# Editing a nanobody against a phage P1-related protein

Let's begin with an arginine. It sits on a helix of our target, a phage P1-related protein from Bacillota, bringing a positive charge to a site it shares with leucines, phenylalanines and a proline. Our binder is a nanobody of 121 residues. Every structure here is computed, and every effect reflects a model's rating of the interface rather than a measurement.

The target, which may be one domain of the full protein: MCKCPKLEKIVELNDYNGNFEKYNDYLYEIFLRDLYNNKLYYNNKSIALRRYPEFNGKQDAFYHLTCKFFENNSDERLPDLRRCERLHWIKPGIETNHIAECGKKCFFIYEKNIRGKNKVHMLNVEDRYLIVLEERKDYYLLSTAFYIDNDKTLERKMKDYNRYVNS

The starting nanobody: QVQLVESGGRLVQTGGSLRLSCAASGDTFSIAMVGWFRQAPGKEREFVAAIFLIDGYTYYADSVAGRFTISRDNAKNTVALQMNSLKPEDTAIYYCAAILKKHIYKGYRYWGQGTQVTVSS

The two are predicted to dock like this:
């Protein structure tokens, strides 16, 4: 399976010589450029981002997209470098007409109800990347986007897609 | 509070190998990342390798990728840098440094005193 040409090389902390402050500044600039100060759409509805609560002058969505709660640190989020490295993939993942521009179906798109909310899953299998939107009445909320590092989890997501397309 | 102590630096021949160790003491559970940096005379300090202790992922500068391996020994609160295929350009003082969980966006706040590595031709 060929990789999606719109998912460019990941950008690592190593690209900033281990300087986390400079790396985080880059991450926030990507967040503003691609997501917060740029309107994205799916299915003719806008995609919104959660602003509140803010921390250190940055929006809640920024932390959701770059951090997670790790095992044994349930009371605070810490940077999830797998998410950080791929932050620039969200915009092209969502907005590209992949069949027209990439020549293939780069993302397998399916819906699943989770705790009473309809969630749109956009799964790239080759790069193990998942974007999740939560459907609201007049818009979508960008819920999360992350790298799938576990083969069992990826297999489960593909089973969800197959169930969705066969129903 | 965290203290870091490097060890293992010495003179080696070109093509040789060397293992550096960074021993951490104090509030070590608060450490999120350990990095190795080096500084040659007249040059700026440069990144060598790092390990993100929370998920175990490792990073390498392009100049050392494939030759150096960073690893941790969970039992001893140490982080090691295995250095293979050494070149004269690897000659430097090597420092280990730590990023704490609660200051993660502030970068490396704790530094060892350094250990000298000299690679002779």
């Amino acid at each position: 399976m060929c990789k999606c040409p719109k998912l460019e090389k990941i950008v690592e902390l190593n690209d900033y010589n281990g300087n986390f402050e400079k790396y985080n500044d880059y991450l926030y600039e990507i967040f503003l450029r691609d997501l917060y100060n740029n309107k994205l759409y799916y299915n003719n509805k806008s995609i919104a981002l959660r602003r509140y609560p803010e921390f250190n002058g940055k929006q809640d969505a920024f932390y959701h997209l770059t951090c997670k709660f790790f095992e044994n640190n349930s009371d605070e989020r810490l940077p999830d470098l797998r998410r950080c490295e791929r932050l620039h993939w969200i915009k092209p993942g969502i907005e590209t007409n992949h069949i027209a521009e990439c020549g293939k179906k780069c993302f397998f798109i399916y819906e699943k109800n989770i705790r009473g909310k309809n969630k749109v899953h956009m799964l790239n299998v080759e790069d193990r990347y998942l974007i999740v939107l939560e459907e609201r009445k007049d818009y979508y909320l960008l819920s999360t986007a992350f790298y799938i590092d576990n083969d069992k989890t990826l297999e489960r997501k593909m089973k969800d897609y197959n169930r969705y397309v066969n129903s | 509070q965290v203290q870091l102590v490097e060890s293992g630096g010495r003179l080696v021949q070109t093509g040789g190998s060397l293992r550096l160790s960074c021993a951490a003491s104090g509030d070590t559970f608060s450490i999120a990342m350990v990095g190795w940096f080096r500084q040659a005379p007249g040059k700026e300090r440069e990144f060598v390798a790092a390990i993100f202790l929370i998920d175990g992922y490792t990073y390498y500068a392009d100049s050392v990728a494939g030759r150096f391996t960073i690893s941790r020994d969970n039992a001893k609160n140490t982080v090691a840098l295995q250095m293979n295929s050494l070149k004269p350009e690897d000659t430097a003082i090597y420092y280990c440094a730590a990023i704490l969980k609660k200051h993660i966006y502030k970068g490396y706040r704790y530094w060892g005193q350094g250990t000298q590595v000299t690679v002779s031709s």

Numbering runs sequentially along each chain, with no antibody scheme. Our arginine is target Arg82, and it faces the binder's CDR2 loop, while CDR3 lies against target Phe20 and Pro79. Each variant makes one edit to the current lead, meaning the best design so far, and is compared with it.

## D55G

We first turn binder Asp55, in CDR2, into glycine, and the result is a large predicted loss. The aspartate forms a salt bridge with target Arg82, though it also lies near the like charge of target Asp80. With glycine, the model cannot place the nanobody reliably. The attraction presumably matters more than the repulsion.

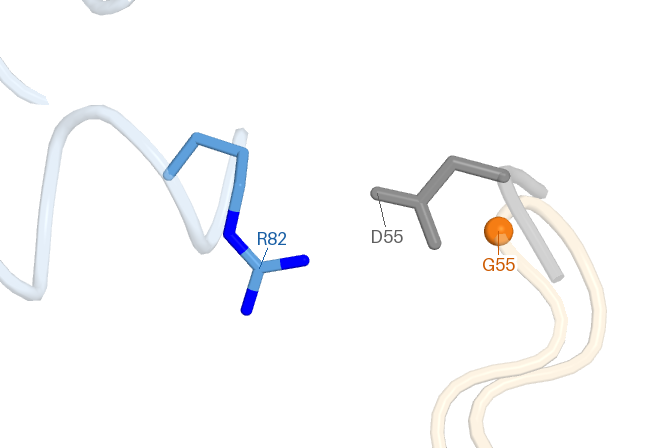
D55G beside target Arg82, with the old side chain in gray, the new one in orange and target residues in blue. Throughout, dashed lines are the polar contacts of just the one model drawn; the discussion ignores those that don't recur across predictions.

## Y57E

Two positions along CDR2, changing Tyr57 to glutamate is predicted to be damaging. The tyrosine rests against target Arg82, so you might expect an acid to suit that spot. Yet the docking becomes uncertain, suggesting that an opposite charge cannot stand in for the ring.

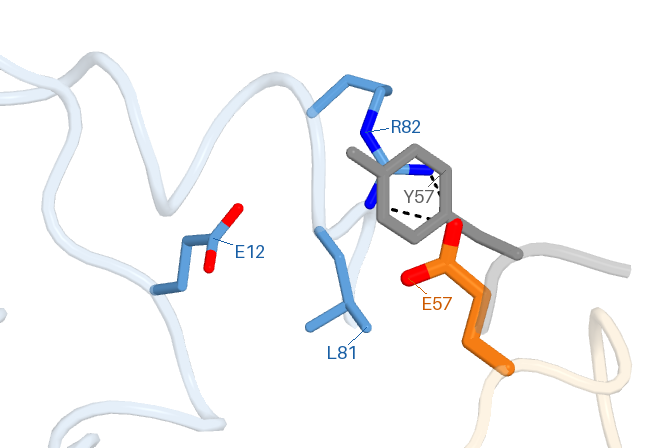
Y57E with target Glu12, Leu81 and Arg82.

## Y57W

Tryptophan at the same position also scores below the current lead. It offers target Arg82 a larger aromatic face, but again no dependable binding arrangement emerges. Being aromatic is apparently not enough, and size or the tyrosine hydroxyl may matter too.

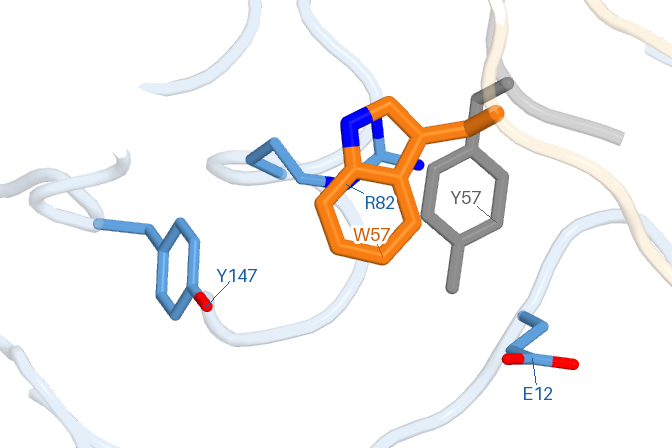
Y57W with target Glu12, Arg82 and Tyr147.

## Y105T

Now to CDR3, where replacing Tyr105 with threonine brings a large predicted loss. The tyrosine lies against target Phe20, Asn24 and Pro79. Threonine is probably too short to span that surface, and the model no longer settles on a placement.

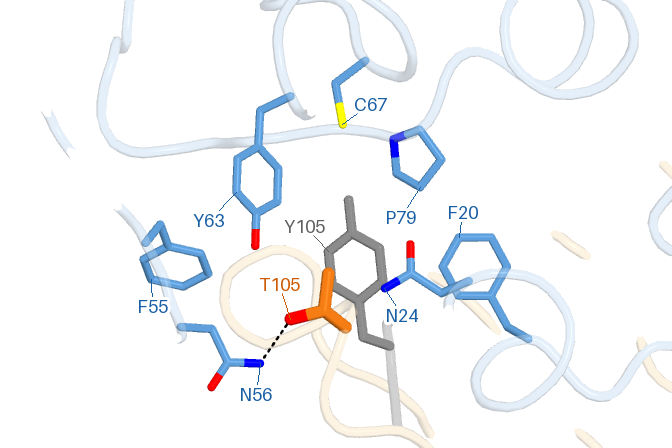
Y105T among target residues including Phe20, Asn24, Tyr63 and Pro79.

## Y105N

With asparagine there, the nanobody is much less likely to bind, by the model. Its position on the target is again unresolved. A small polar amide seems a poor substitute for a broad ring against the nonpolar faces of target Phe20 and Pro79.

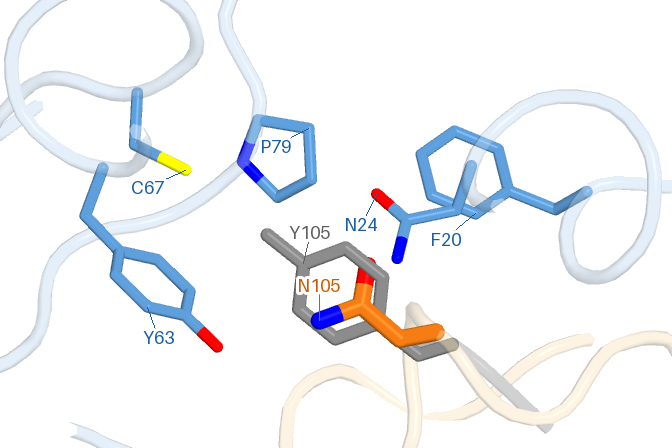
Y105N with target Phe20, Asn24, Tyr63, Cys67 and Pro79.

## F52Y

Back in CDR2, changing Phe52 to tyrosine is predicted to be advantageous. The phenylalanine touches target Leu81. Tyrosine keeps that contact, adds packing against target Pro79 and hydrogen-bonds to the proline's backbone, a plausible source of the gain.

Other contacts adjust as well. Binder Asp55 is no longer close to target Asp80, binder Tyr59 trades target Glu12 for Leu13, and binder Tyr108 now hydrogen-bonds to the backbone of target Gly18. We carry F52Y forward in the current lead.

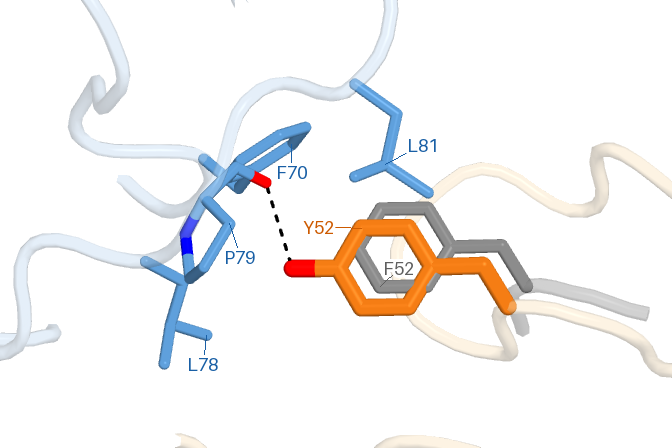
F52Y with target Phe70, Leu78, Pro79 and Leu81.

## Y108T

Shortening Tyr108 in CDR3 to threonine gives a predicted loss. The hydrogen bond to target Gly18 disappears, and threonine finds no lasting partner, probably for lack of reach. Binder Asp55 also returns to the neighbourhood of target Asp80, putting like charges together.

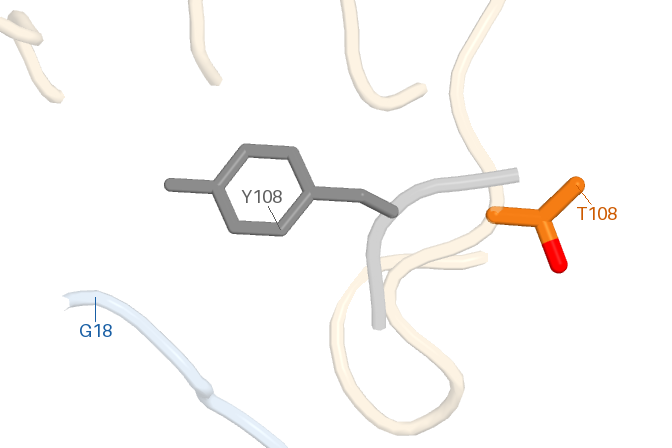
Y108T beside target Gly18.

## Y108D

Aspartate at that position scores far below the current lead. It too gives up the bond to target Gly18 and makes no stable contact in its place. The added negative charge may be unwelcome, but the contacts do not explain why this variant fares worse than threonine.

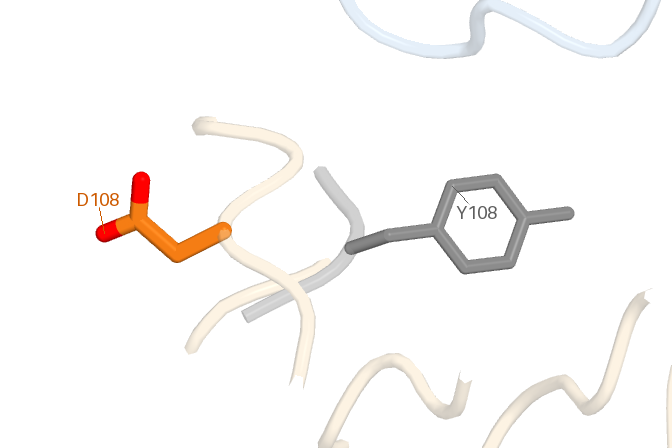
Y108D, with the old binder overlaid on the new pose and no target residue near enough to draw.

## Y57W again

With Tyr52 now in place, tryptophan at CDR2 position 57 is predicted to be damaging. This time we can inspect the contacts. Tryptophan lies against target Arg82, as tyrosine does, but binder Asp55 loses its salt bridge to that arginine and binder Tyr108 loses its bond to target Gly18. The bulkier ring may preserve its own contact at the expense of others.

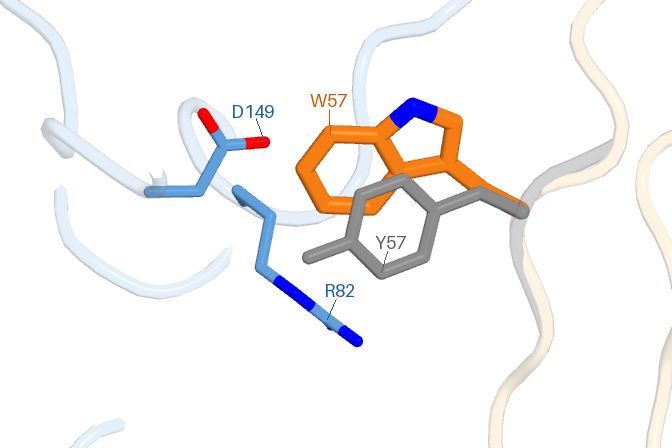
Y57W with target Arg82 and Asp149, the old binder overlaid on the new pose.

## D55V

Putting valine in place of Asp55 in CDR2 makes the nanobody less likely to bind, by the model. Valine gives up the salt bridge and leans on target Phe70, while the backbone of binder Ile54 gains a hydrogen bond to target Asn72. Binder Tyr59 also loses its bond to target Arg82. The new contacts appear to repay only part of what is lost at the arginine.

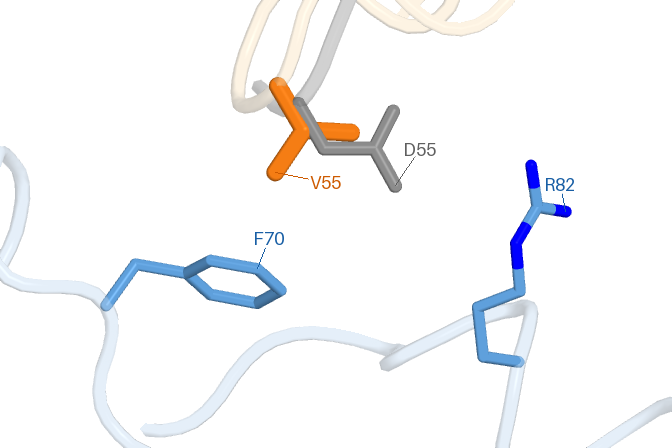
D55V with target Phe70 and Arg82.

## Y105I

Isoleucine in place of CDR3 Tyr105 is a predicted loss. In the current lead, the tyrosine covers target Phe20, Asn24, Tyr63 and Pro79. Isoleucine keeps Tyr63 and picks up target Phe55, but leaves the rest, and the whole nanobody shifts.

Binder Asp55 switches its salt bridge from target Arg82 to Lys68, binder Tyr57 bonds to target Asp149, and binder Ile54 leaves target Leu78. Together with threonine and asparagine, this suggests that the tyrosine ring helps set how the nanobody sits.

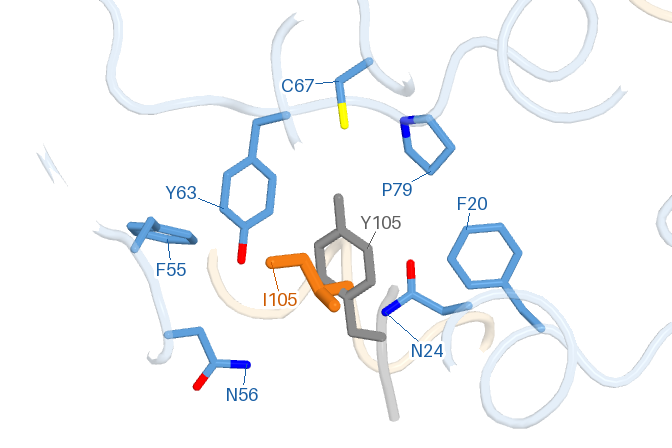
Y105I among target residues including Phe20, Asn24, Phe55, Tyr63 and Pro79.

## D55G again

Glycine at CDR2 position 55, now alongside Tyr52, scores far below the current lead. The salt bridge is gone and glycine supplies no regular contact. Binder Tyr59 and Tyr108 lose their hydrogen bonds to target Arg82 and Gly18, although binder Tyr52 reaches target Phe20 and binder Tyr57 reaches target Leu81. Valine at least offers some packing, which may be why it costs less.

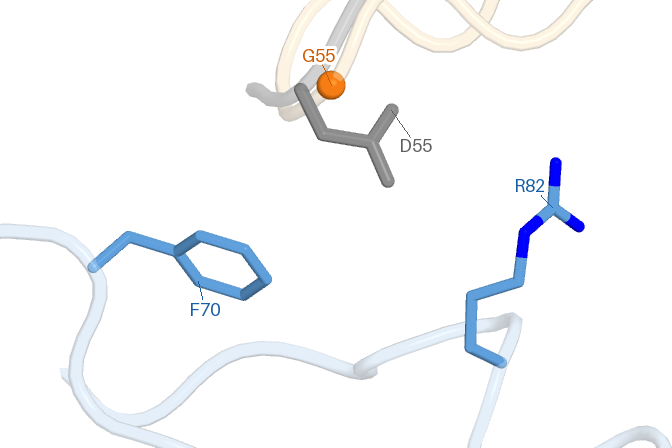
D55G with target Phe70 and Arg82.

## K102R

Swapping Lys102 for arginine in CDR3 produces a large predicted loss. The lysine only grazes target Glu76, and arginine, despite its matching positive charge, holds no consistent contact. Farther away, binder Phe47 and Tyr108 let go of target Gly18, and binder Tyr59 leaves target Leu13. The local contacts cannot account for so large an effect.

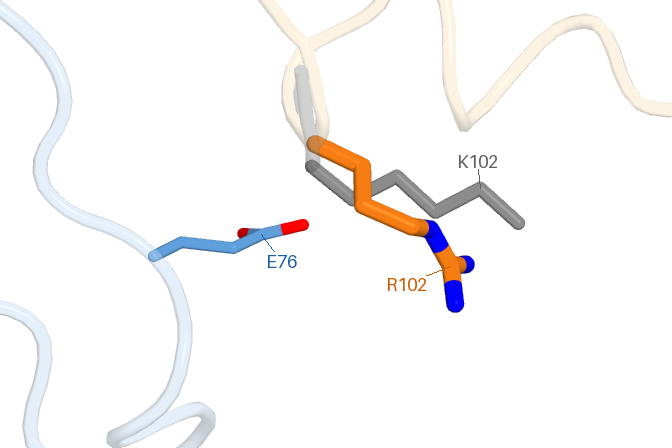
K102R beside target Glu76.

## Y57N

Asparagine at CDR2 position 57 is predicted to be severely damaging. Where tyrosine lies against target Arg82, asparagine hardly reaches it. Binder Asp55 and Tyr59 both lose their bonds to that arginine, and a new hydrogen bond from binder Tyr105 to the backbone of target Arg77 does not compensate. Acid, amide and larger ring all fall short, so tyrosine's particular shape probably supports this part of the interface.

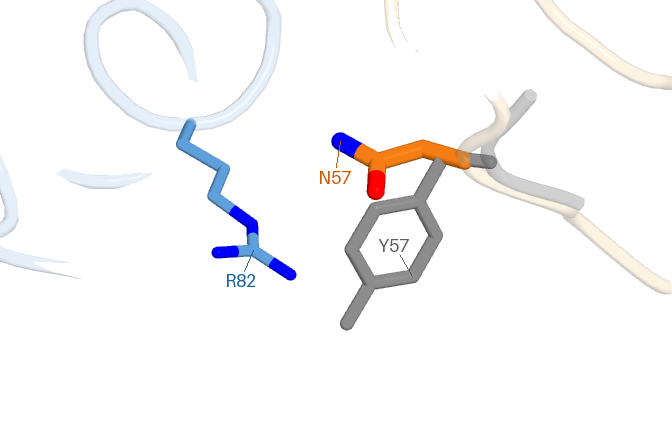
Y57N beside target Arg82.

## Y52T

Reducing Tyr52 in CDR2 to threonine is predicted to be tolerated, scoring about level with the current lead. The contacts with target Pro79 and Leu81 go, backbone hydrogen bond included, and threonine meets target Leu78 instead.

The nanobody also moves. Its framework residues Phe37, Glu44 and Phe47 now touch target Gly18, Asn17 and Leu13, respectively, while binder Met33 leaves Leu13. A different arrangement seems to make up the difference, but it offers no advantage, and we keep Tyr52.

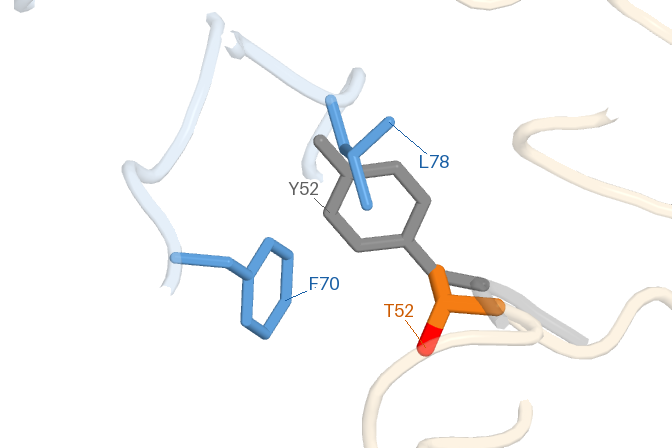
Y52T with target Phe70 and Leu78, the old binder overlaid on the new pose.

## Y59S

At the end of CDR2, changing Tyr59 to serine yields a predicted gain. The tyrosine touches target Leu13, Asn14 and Leu81, and hydrogen-bonds to target Arg82 and Glu85. Serine retains only Asn14. Binder Phe47 and Tyr108 also lose their contacts with target Gly18, while binder Tyr57 gains target Leu81.

How can giving up so much help? Perhaps the smaller side chain lets Tyr57 settle against the target, though the contacts alone do not establish that. The current lead becomes F52Y+Y59S.

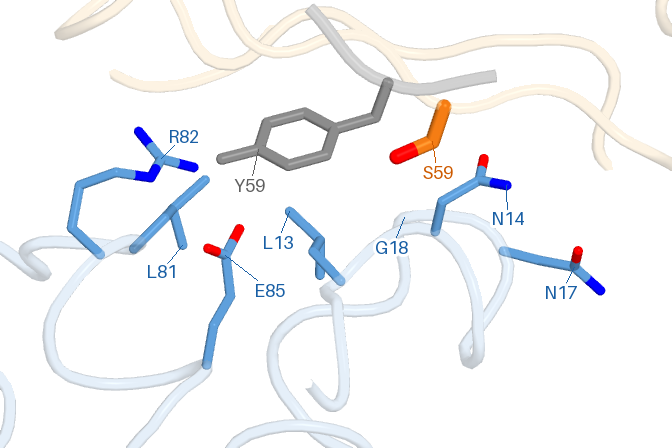
Y59S among target residues including Leu13, Asn14, Leu81, Arg82 and Glu85.

## M33F

In CDR1, phenylalanine in place of Met33 scores above the current lead. The methionine makes only glancing contact with target Leu13 and Gly18. Phenylalanine sits against target Leu13 and Phe20, and binder Phe47 regains target Gly18. A broad, rigid ring probably fills this hydrophobic patch better than a flexible methionine. We carry M33F forward too.

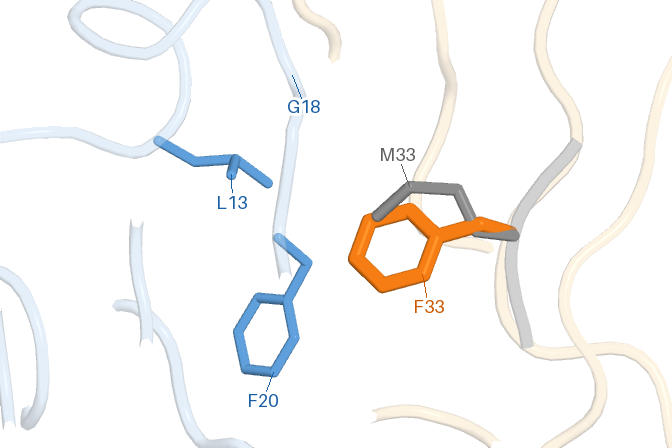
M33F with target Leu13, Gly18 and Phe20.

## F29P

Also in CDR1, turning Phe29 into proline is predicted to be about neutral. The phenylalanine merely brushes target Asn72 and Asn73, and proline has no persistent contact, so there seems to be little at stake at this edge of the interface. The current lead keeps Phe29.

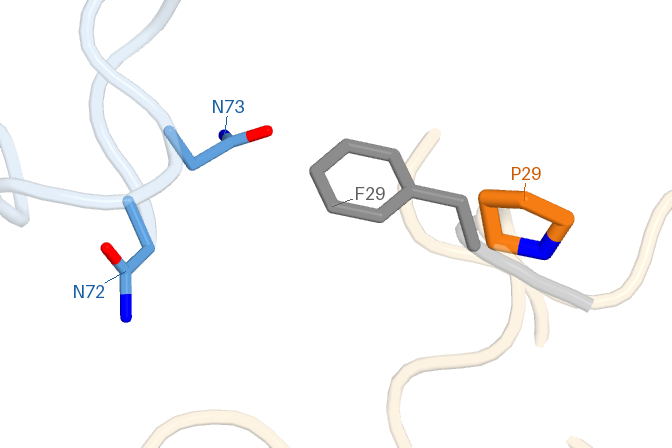
F29P with target Asn72 and Asn73.

## The resulting design

The best design overall is M33F+F52Y+Y59S. It scores far above the starting nanobody, and the model is confident about its interface.

Its sequence: QVQLVESGGRLVQTGGSLRLSCAASGDTFSIAFVGWFRQAPGKEREFVAAIYLIDGYTSYADSVAGRFTISRDNAKNTVALQMNSLKPEDTAIYYCAAILKKHIYKGYRYWGQGTQVTVSS

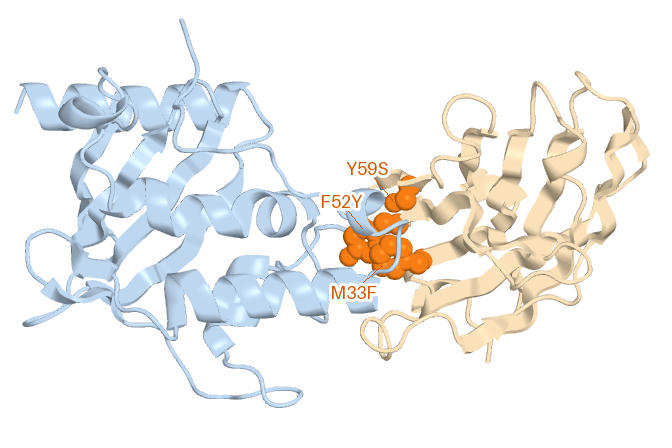
The whole final complex, with the target in pale blue, the binder in pale orange and the side chains that differ from the start as orange spheres.

## What this target wants from a binder

Let's return to target Arg82. The predictions favor an acid facing it, supplied by binder Asp55. Nearby they favor tyrosine at binder position 57 and the small serine at 59. In the final model, Tyr57 lies against target Leu13 and Leu81 and hydrogen-bonds to target Glu12 and the backbone of Asn14.

Across the hydrophobic surface, the predictions favor rings. Binder Phe33 covers target Leu13 and Phe20, and binder Tyr105 spans target Phe20, Asn24, Phe55 and Tyr63. Binder Tyr52 combines packing against target Pro79 and Leu81 with a backbone hydrogen bond, although threonine does about as well in a shifted pose. Binder Phe47, Ile54, Tyr60, Lys101 and Ile104 also contribute contacts, but no variant tests them.

The predictions argue against stripping the acid from position 55, putting smaller side chains at 105 or 108, replacing Tyr57 with glutamate, asparagine or tryptophan, and exchanging Lys102 for arginine. They also caution against judging a side chain by its contacts alone: the well-connected Tyr59 is better replaced, while Lys102, which hardly meets the target, is worth keeping.